# Designing a minibinder for the Rho-GAP domain of mouse Rho GTPase-activating protein 40

The surface covered by the binder on this Rho-GAP domain centered on a largely nonpolar patch between helices. Around it lay a long proline-rich loop, a cluster of basic side chains and a shorter loop bearing an arginine.

Target sequence: VPLHSLLEADHRVFPSTQVPLLLQALLSCLEKRGLDTEGILRVPGSQARVKGLEQKLERDFYAGLVSWDKVHPNDASDLLKRFLRKLPVPLLTAEYLPAFASVPDIPDLKQRLQALHLLVLLLPEPNRNTLKALLEFLRKVAAQEQHNKMTLWNVSTVMVPSLFLPRGRPPKLTKGGKQLAEGAAEVVCMMVQYQDLLW

Starting binder, 79 residues: DYEEMLDDLADSLDDEELFFEVLEEIYDRAKELAEENGEDDDDIDDAFDDLFFEWVAMSGEGDVDIFKENLKVILGIIE

In silico complex, binder last:
């Protein structure tokens, strides 16, 4: 379901929301109970529980019948990743992945940030708003590294597939695929670190 | 089968070309088995992307235990 369609459905309940309500609920759950979880975003949840929760959310989310208090943080993390991966076009788009991934090759930091800012402005407004909410959360996770053991690099690397990669593609088996993935991870690091300059 | 996959991947962690060869072989086997079992191809692709990016994360400060957990996700899908 495209991002704009999710927001249209949400607007029946909250007419002015700029970020999908389900994403906001997942981020709130993780902010309240996941920031101290060792390996959060990185350690897989239970596949059975996550699929069951997904079905329950599809049925009951707008009715307000889903209790987040009993959702394991690693399961909420997997739900977040699955939400982003289910978008028919990745949040940062596959079209722009080469441009984003080439930003670290620019030697001057100021010029890298200018290029990144322009790329963010090229994103559709729903994508840009959703990305901002996600980056605010990722910064909080990285800030709690002493408790959750997730460095900024770890946080950035694990989120790349959810942000950039369309489903249905094989693992990155092309020549230079690791270098492209590392470049994408560096860009996510920069967006988390410098978000106050990019928004 | 699990032990064989781990041994193959462990032997390839510091060799990018070998890692891709082993990963591609495991991916092809997983997709074939998933097709036979009627499993969701998206779950396979997601699991392999997570495994791959855990390997990418190891260039900084990887965690072998988390890598193994991602491999178990793949194995749980294909049994």
């Amino acid at each position: 379901v495209p991002l704009h369609s999710l927001l249209e459905a949400d607007h029946r309940v909250f007419p002015s929301t700029q970020v999908p309500l389900l994403l906001q609920a997942l981020l709130s759950c993780l902010e309240k109970r996941g920031l101290d979880t060792e390996g959060i975003l990185r350690v897989p949840g239970s596949q059975a529980r996550v699929k069951g929760l997904e079905q329950k959310l599809e049925r009951d989310f707008y009715a307000g019948l889903v209790s987040w208090d009993k959702v394991h943080p690693n399961d909420a993390s997997d739900l977040l990743k699955r939400f982003l991966r289910k978008l028919p076009v990745p949040l940062l788009t596959a079209e722009y992945l080469p441009a984003f991934a080439s930003v670290p090759d620019i030697p001057d930091l100021k010029q890298r940030l200018q290029a990144l800012h322009l790329l963010v402005l090229l994103l559709p407004e729903p994508n840009r708003n959703t990305l901002k909410a996600l980056l605010e959360f990722l910064r909080k996770v990285a800030a709690q590294e002493q408790h959750n053991k997730m460095t900024l690099w770890n946080v950035s690397t694990v989120m790349v597939p959810s942000l950039f990669l369309p489903r249905g593609r094989p693992p990155k088996l092309t020549k230079g695929g690791k270098q492209l993935a590392e470049g994408a991870a560096e860009v996510v690091c920069m967006m988390v670190q410098y978000q106050d300059l990019l928004w | 089968d699990y032990e064989e996959m781990l041994d193959d991947l462990a032997d390839s962690l510091d060799d990018e070309e070998l890692f891709f060869e082993v990963l591609e072989e495991i991916y092809d086997r997983a997709k074939e088995l998933a097709e036979e079992n009627g499993e969701d191809d998206d779950d396979i692709d997601d699991a392999f992307d997570d495994l791959f990016f855990e390997w990418v994360a190891m260039s900084g400060e990887g965690d072998v235990d988390i890598f193994k957990e991602n491999l178990k996700v793949i194995l749980g899908i294909i049994e």

Nothing was tested at the bench, and all structures and changes in binding described here were computed.

At the start, binder helix 3 set F53 into the central patch, formed by target T157, V160, P161, L165 and A181, while its aspartates paired with target K51, R82, R85 and R167. Binder helix 2 followed the target's long loop around P171 and L173, and helix 4 covered its short loop from R42 to P44. Each trial made swaps in the parent sequence, meaning the best binder so far, and was judged against it.

## The central helix and its flanks

Trial 1, F52L+E69T, was predicted to be severely damaging. Binder F52 had rested against target K172, K178 and A181, and binder E69 against target P44. The variant could not be placed reliably on the target, so its contacts were unknown. Leucine may have been too small to replace the aromatic ring, but the effects of the swaps could not be separated. The parent sequence was retained.

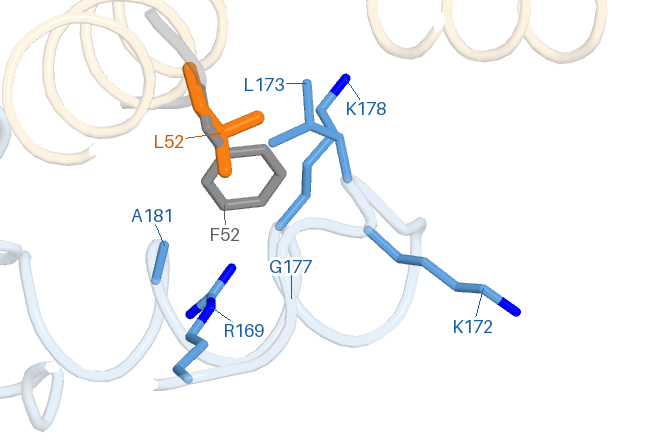
F52L near target K172, K178 and A181, with the old side chain gray, the new one orange and target residues blue. These views use one predicted model apiece and draw its polar contacts as dashes; a bond that most other predictions lack is treated as absent in the text.

In trial 2, A57I+N70H, computed binding went up. Binder A57 had touched target T157 and made a backbone hydrogen bond to W153. Isoleucine lost that bond but reached target A181 and E182 as well as T157. Binder N70 had only grazed the short loop, whereas histidine hydrogen-bonded to the backbone of target R42 and leaned on P44. Either larger side chain could have helped by filling unused space, and both entered the parent sequence.

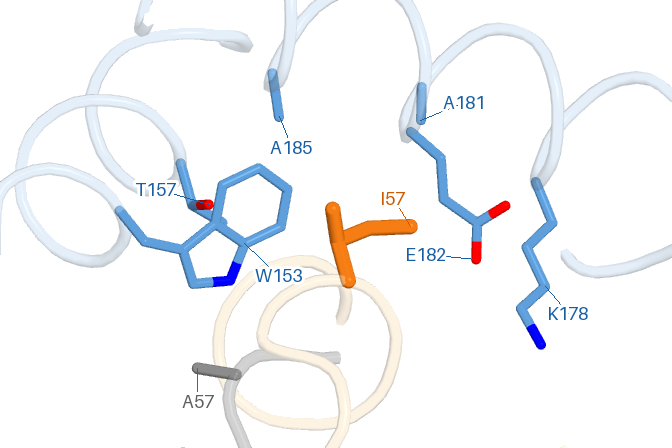
A57I near target W153, T157, A181 and E182, with the old binder overlaid on the new pose.

Trial 3, E24N+G60R, was predicted to be beneficial. Binder E24 had made little contact with target L173 in the parent sequence, but asparagine lay against it and hydrogen-bonded to its backbone. Where binder G60 had offered no steady contact, arginine met target W153 and formed a salt bridge with E182. Arginine suits such a site because it can lie along a ring while pairing with an acid, although the gain could have come from either swap. Both were carried forward.

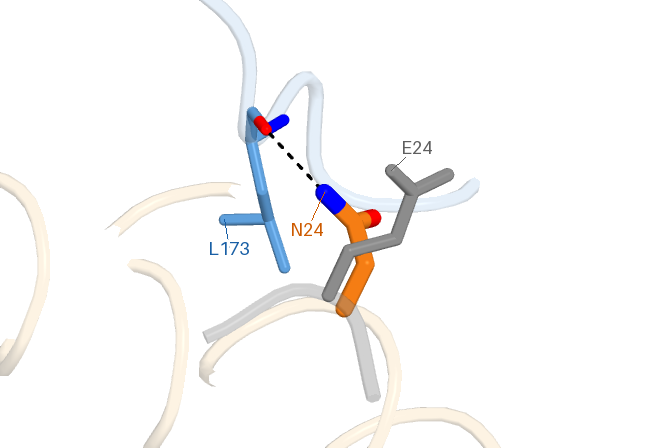
E24N beside target L173.

The swaps of trial 4, K31R+V56I, were predicted to be neutral. Binder position 31 had no steady target contact with either side chain, and isoleucine at 56 touched target T157 just as valine had. The extra carbon found no new partner, while binder D49 lost contact with target L165. Neither swap was kept.

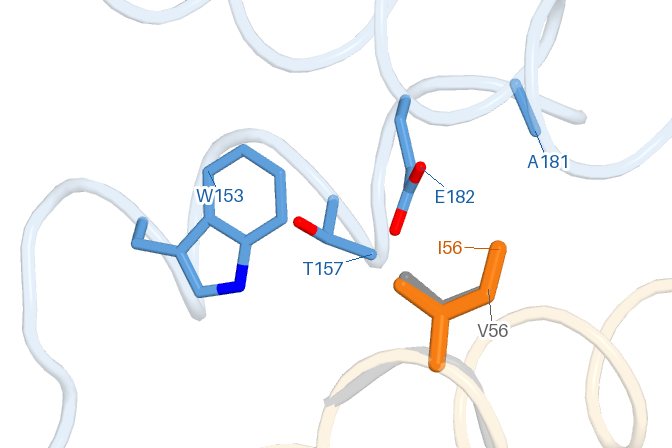
V56I among target W153, T157, A181 and E182.

## The long and short loops

With L23Y+K72Q in trial 5, computed binding stayed about level. Tyrosine took over the contact of binder L23 with target L173, and binder position 72 remained out of contact. Nearby, binder D28 gained a salt bridge to target K172 as binder E16 lost one to target K178. Such exchanges may have cancelled out, and the parent sequence stood.

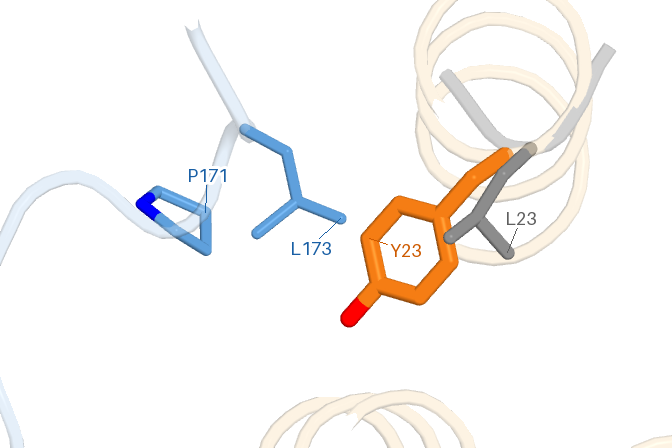
L23Y beside target P171 and L173.

Trial 6, F20L+F52D+R60G, was predicted to destabilize the complex greatly. Binder F20 had covered target L173, T174 and K175, and binder F52 had covered target L173, G177 and K178. Their replacements merely brushed L173. Glycine at binder position 60 gave up target W153 and E182, and the binder shifted, losing its hydrogen bond from N24. The result fitted a need for aromatic bulk along the long loop, though no single swap could be blamed. All were discarded.

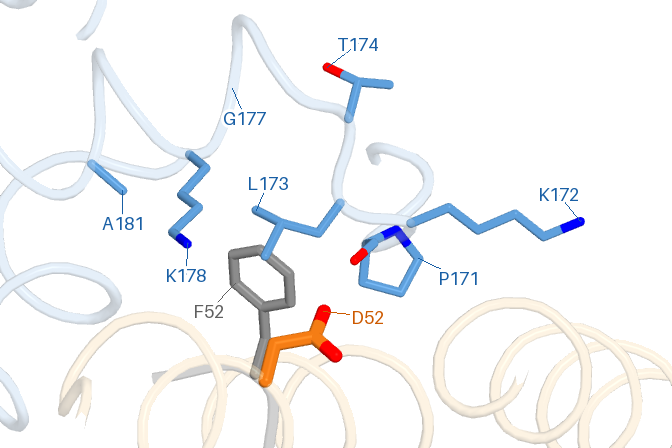
F52D near target L173, G177 and K178.

Trial 7, E54D+I66H, was predicted to be tolerated, without a gain. The shorter acid at binder position 54 preserved the salt bridge to target R42 but lost its snug fit against that residue. Histidine at 66 stayed against target R42 and added a hydrogen bond to it, while giving up V43. Polar contact apparently made up for lost nonpolar contact, and the parent sequence was unchanged.

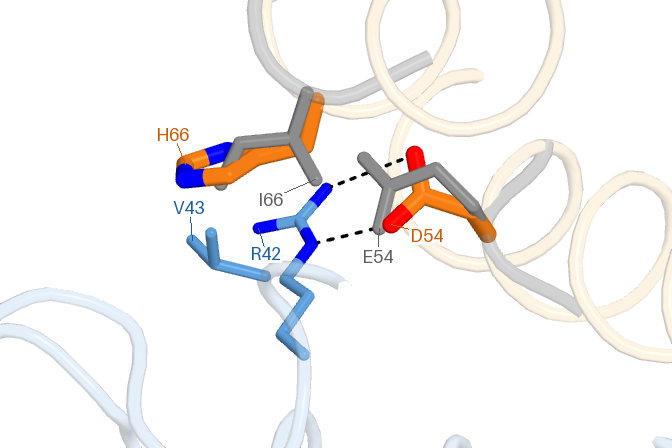
I66H and E54D around target R42 and V43.

## The nonpolar patch and its rim

Trial 8, Y2F+K31R+F53Y, was predicted to stabilize the complex. Binder positions 2 and 31 had no steady target contact before or after. Tyrosine at 53 occupied the same site as phenylalanine, against target T157, V160, P161, L165 and A181, and elsewhere binder E39 gained a salt bridge to target K51. Only F53Y lay at the interface, but its unchanged contacts did not explain the improvement. All three swaps joined the parent sequence.

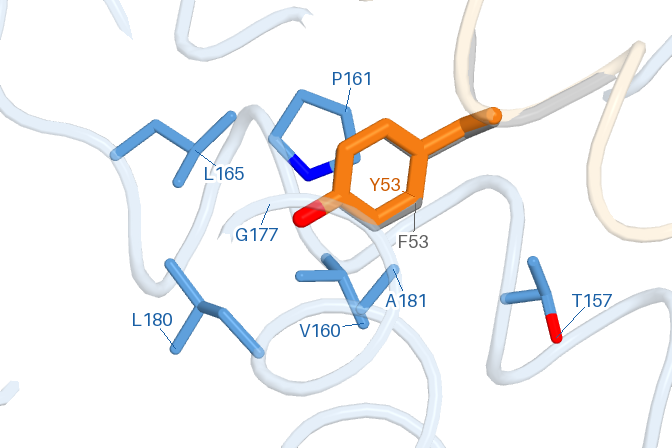
F53Y among target T157, V160, P161, L165 and A181.

For trial 9, E3R+L23Y+E54D, the predicted effect was neutral. Binder position 3 stayed clear of the target. Tyrosine at 23 kept the contact with target L173 and added a hydrogen bond to the backbone of P171, while aspartate at 54 again retained only the salt bridge to target R42. An added hydrogen bond need not bring a net gain, since its partners must first give up bonds to water. These swaps were left behind.

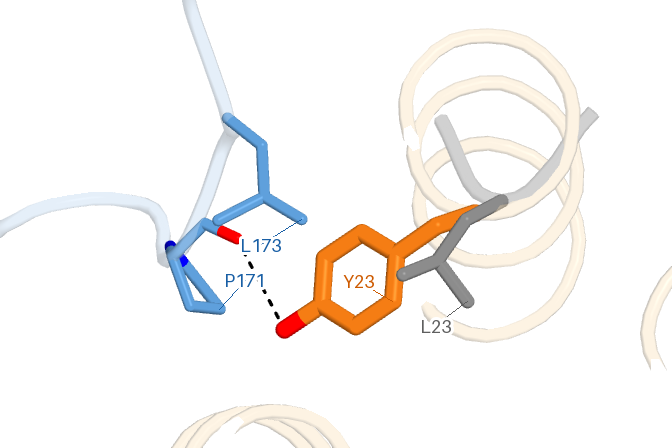
L23Y next to target P171 and L173.

Computed binding went down in trial 10, F48L+V56F. Binder F48 had rested on target P171, which leucine no longer reached. Phenylalanine at 56 left valine's partner, target T157, for W153, K178 and E182. Binder Y27 and D45 also lost contacts with target P170 and P171, respectively. A looser hold on these prolines may have outweighed anything the new ring offered, and the variant was dropped.

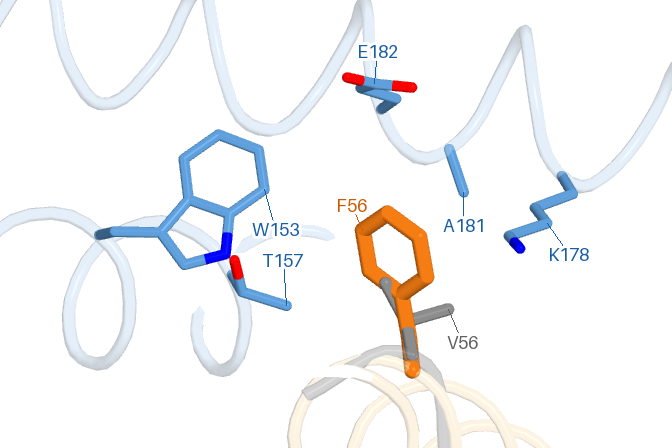
V56F among target W153, T157, K178 and E182.

Trial 11, D49L+Y53D, was predicted to be deleterious. Leucine at binder position 49 stayed on target P161 and L165 and exchanged P171 for P170. Aspartate at 53 touched only target V158 and P161, leaving much of the tyrosine's site behind. Putting a small charged group on a nonpolar patch was a likely cost, although the leucine may have contributed. The parent sequence remained in place.

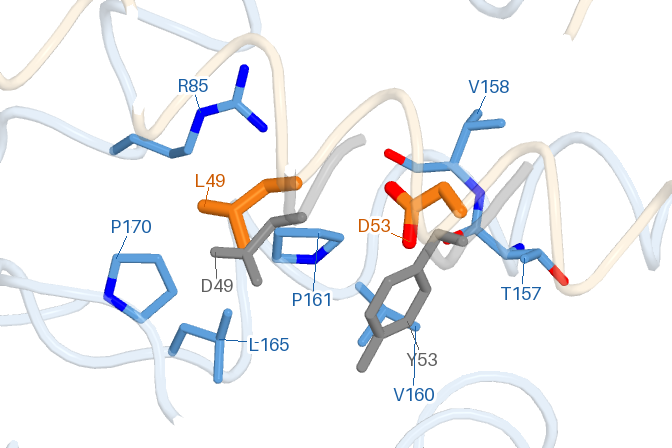
Y53D and D49L near target T157, V158, P161, L165 and P170.

## The charged edges and neighboring ring sites

Trial 12, D43G+R60K, left computed binding essentially unchanged. Glycine removed the salt bridges from binder D43 to target K51 and R82, and lysine at 60 only skimmed target W153 and E182, both of which arginine had engaged. These charge pairs thus seemed dispensable here, perhaps because water competes well for charged groups at the edge of an interface. The swaps were not adopted.

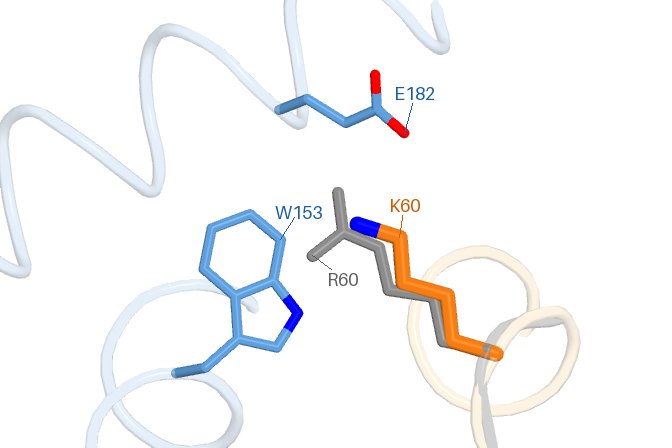
R60K beside target W153 and E182.

In trial 13, F20S+Y27W+D46N, computed binding fell sharply. Serine at binder position 20 scarcely reached target T174 and K175, where the ring had sat. Binder Y27 had spanned target P170, P171 and L173, but tryptophan only grazed P170. Uncharged asparagine at 46 lost the salt bridges to target R85 and R167, and the binder moved on the surface. Nonpolar contact and charge pairing suffered together, so their shares were unclear. None of the swaps was kept.

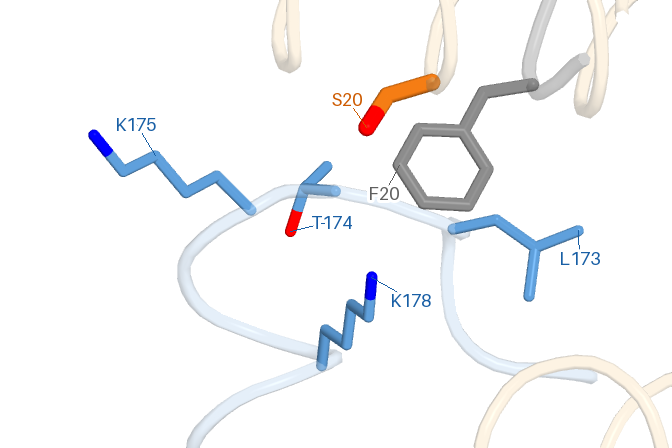
F20S near target L173, T174 and K175.

Trial 14, D49I+F52K+E54D, was predicted to be damaging. Isoleucine at binder position 49 exchanged target P171 for P170, as leucine had. Lysine at 52 kept target L173 but lost G177 and K178, and it brought a positive charge to an already basic region. Aspartate at 54 still paired with target R42. Because E54D had appeared in neutral variants, suspicion fell on the other swaps. The parent sequence was retained.

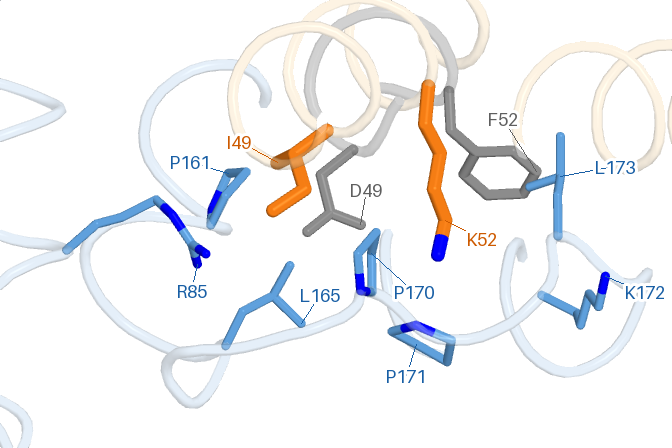
D49I and F52K near target P161, L165, P170, P171 and L173.

## Between the central patch and the short loop

Trial 15, L51V+Y53F+I57A, was predicted to destabilize the complex. Binder position 51 had no steady target contact in either form, and phenylalanine at 53 met the same residues as tyrosine. Binder I57 had by now settled against target R42, N154 and T157. Alanine kept only T157 of these and regained the backbone hydrogen bond to target W153. The loss was consistent with a benefit from I57, Y53 or both, though L51V could have disturbed the binder's own fold. The variant was set aside.

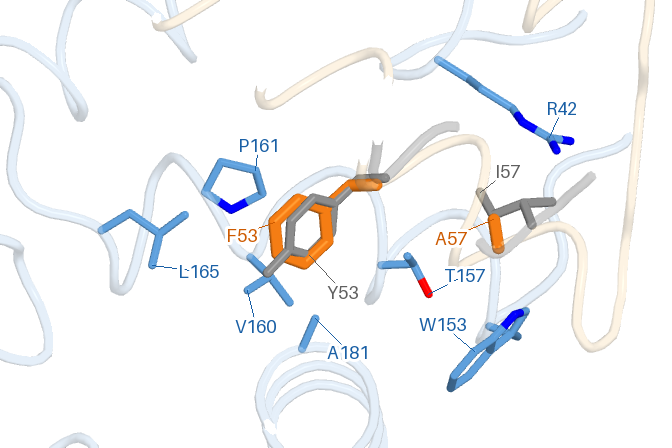
Y53F and I57A near target R42, W153, T157 and P161.

The combination in trial 16, R60K+I66V, was predicted to be neutral. Lysine at binder position 60 preserved the salt bridge to target E182 without arginine's contact with W153. Valine at 66 covered target R42 and V43 as isoleucine had. Both positions appeared to accept a smaller side chain of similar chemistry, and the parent sequence stayed as it was.

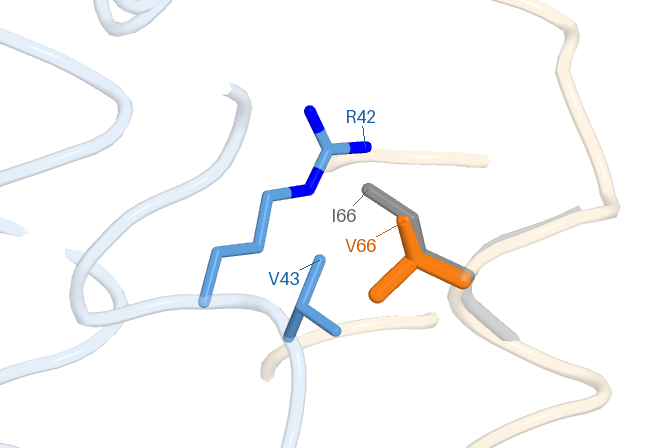
I66V beside target R42 and V43.

Trial 17, D50K+I57L, was predicted to be deleterious. Binder D50 had formed a salt bridge with target R85, whereas lysine made only glancing contact with target K81. Binder D49 took up the pairing with R85, but binder D46 lost its bridge to target R167. Leucine at 57 kept isoleucine's partners, target R42, N154 and T157, making charge reversal beside the basic cluster the likelier cause. Neither swap was carried forward.

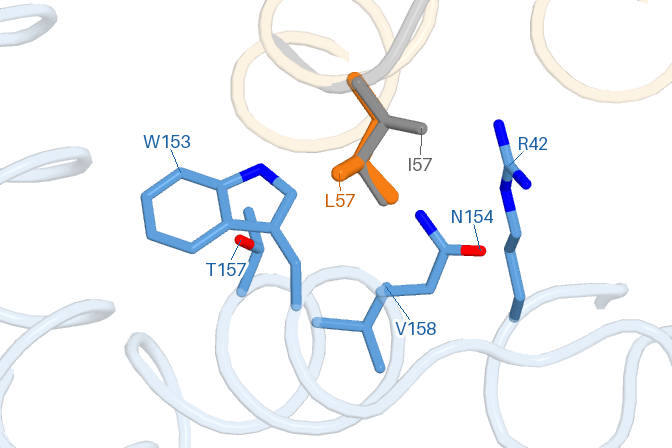
I57L among target R42, N154 and T157.

## The whole interface

The best design was the parent sequence established in trial 8, carrying Y2F+E24N+K31R+F53Y+A57I+G60R+N70H. Its predicted binding was far better than that of the starting binder, and its interface was modelled with confidence.

Final binder: DFEEMLDDLADSLDDEELFFEVLNEIYDRARELAEENGEDDDDIDDAFDDLFYEWVIMSREGDVDIFKEHLKVILGIIE

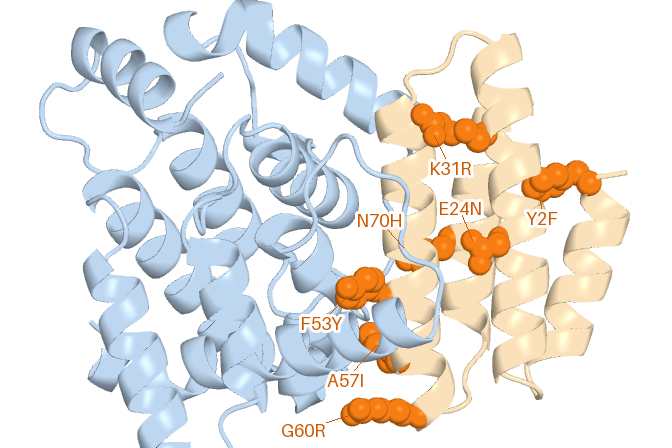
The final complex, with the target pale blue, the binder pale orange and side chains that differ from the start as orange spheres.

The predictions favored an aromatic ring at binder position 53 for the central patch, together with F20, Y27, F48 and F52 along the target's long loop and the start of the following helix. They also favored binder N24 and H70, which hydrogen-bonded to loop backbone, a bulky aliphatic residue at 57, and a basic residue at 60 near target E182. Acids suited binder positions 46 and 50, opposite target R85, and either acid served at 54, opposite target R42. Binder positions 23, 43 and 66 were more forgiving.

Because swaps always came in groups, these preferences remained inferences. On that footing, the predictions argued against shrinking the binder's interface rings, placing charges at 52 or 53, and neutralizing or reversing the acids facing target R85. They also gave no support to aliphatic residues at binder position 49 or a large ring at 56.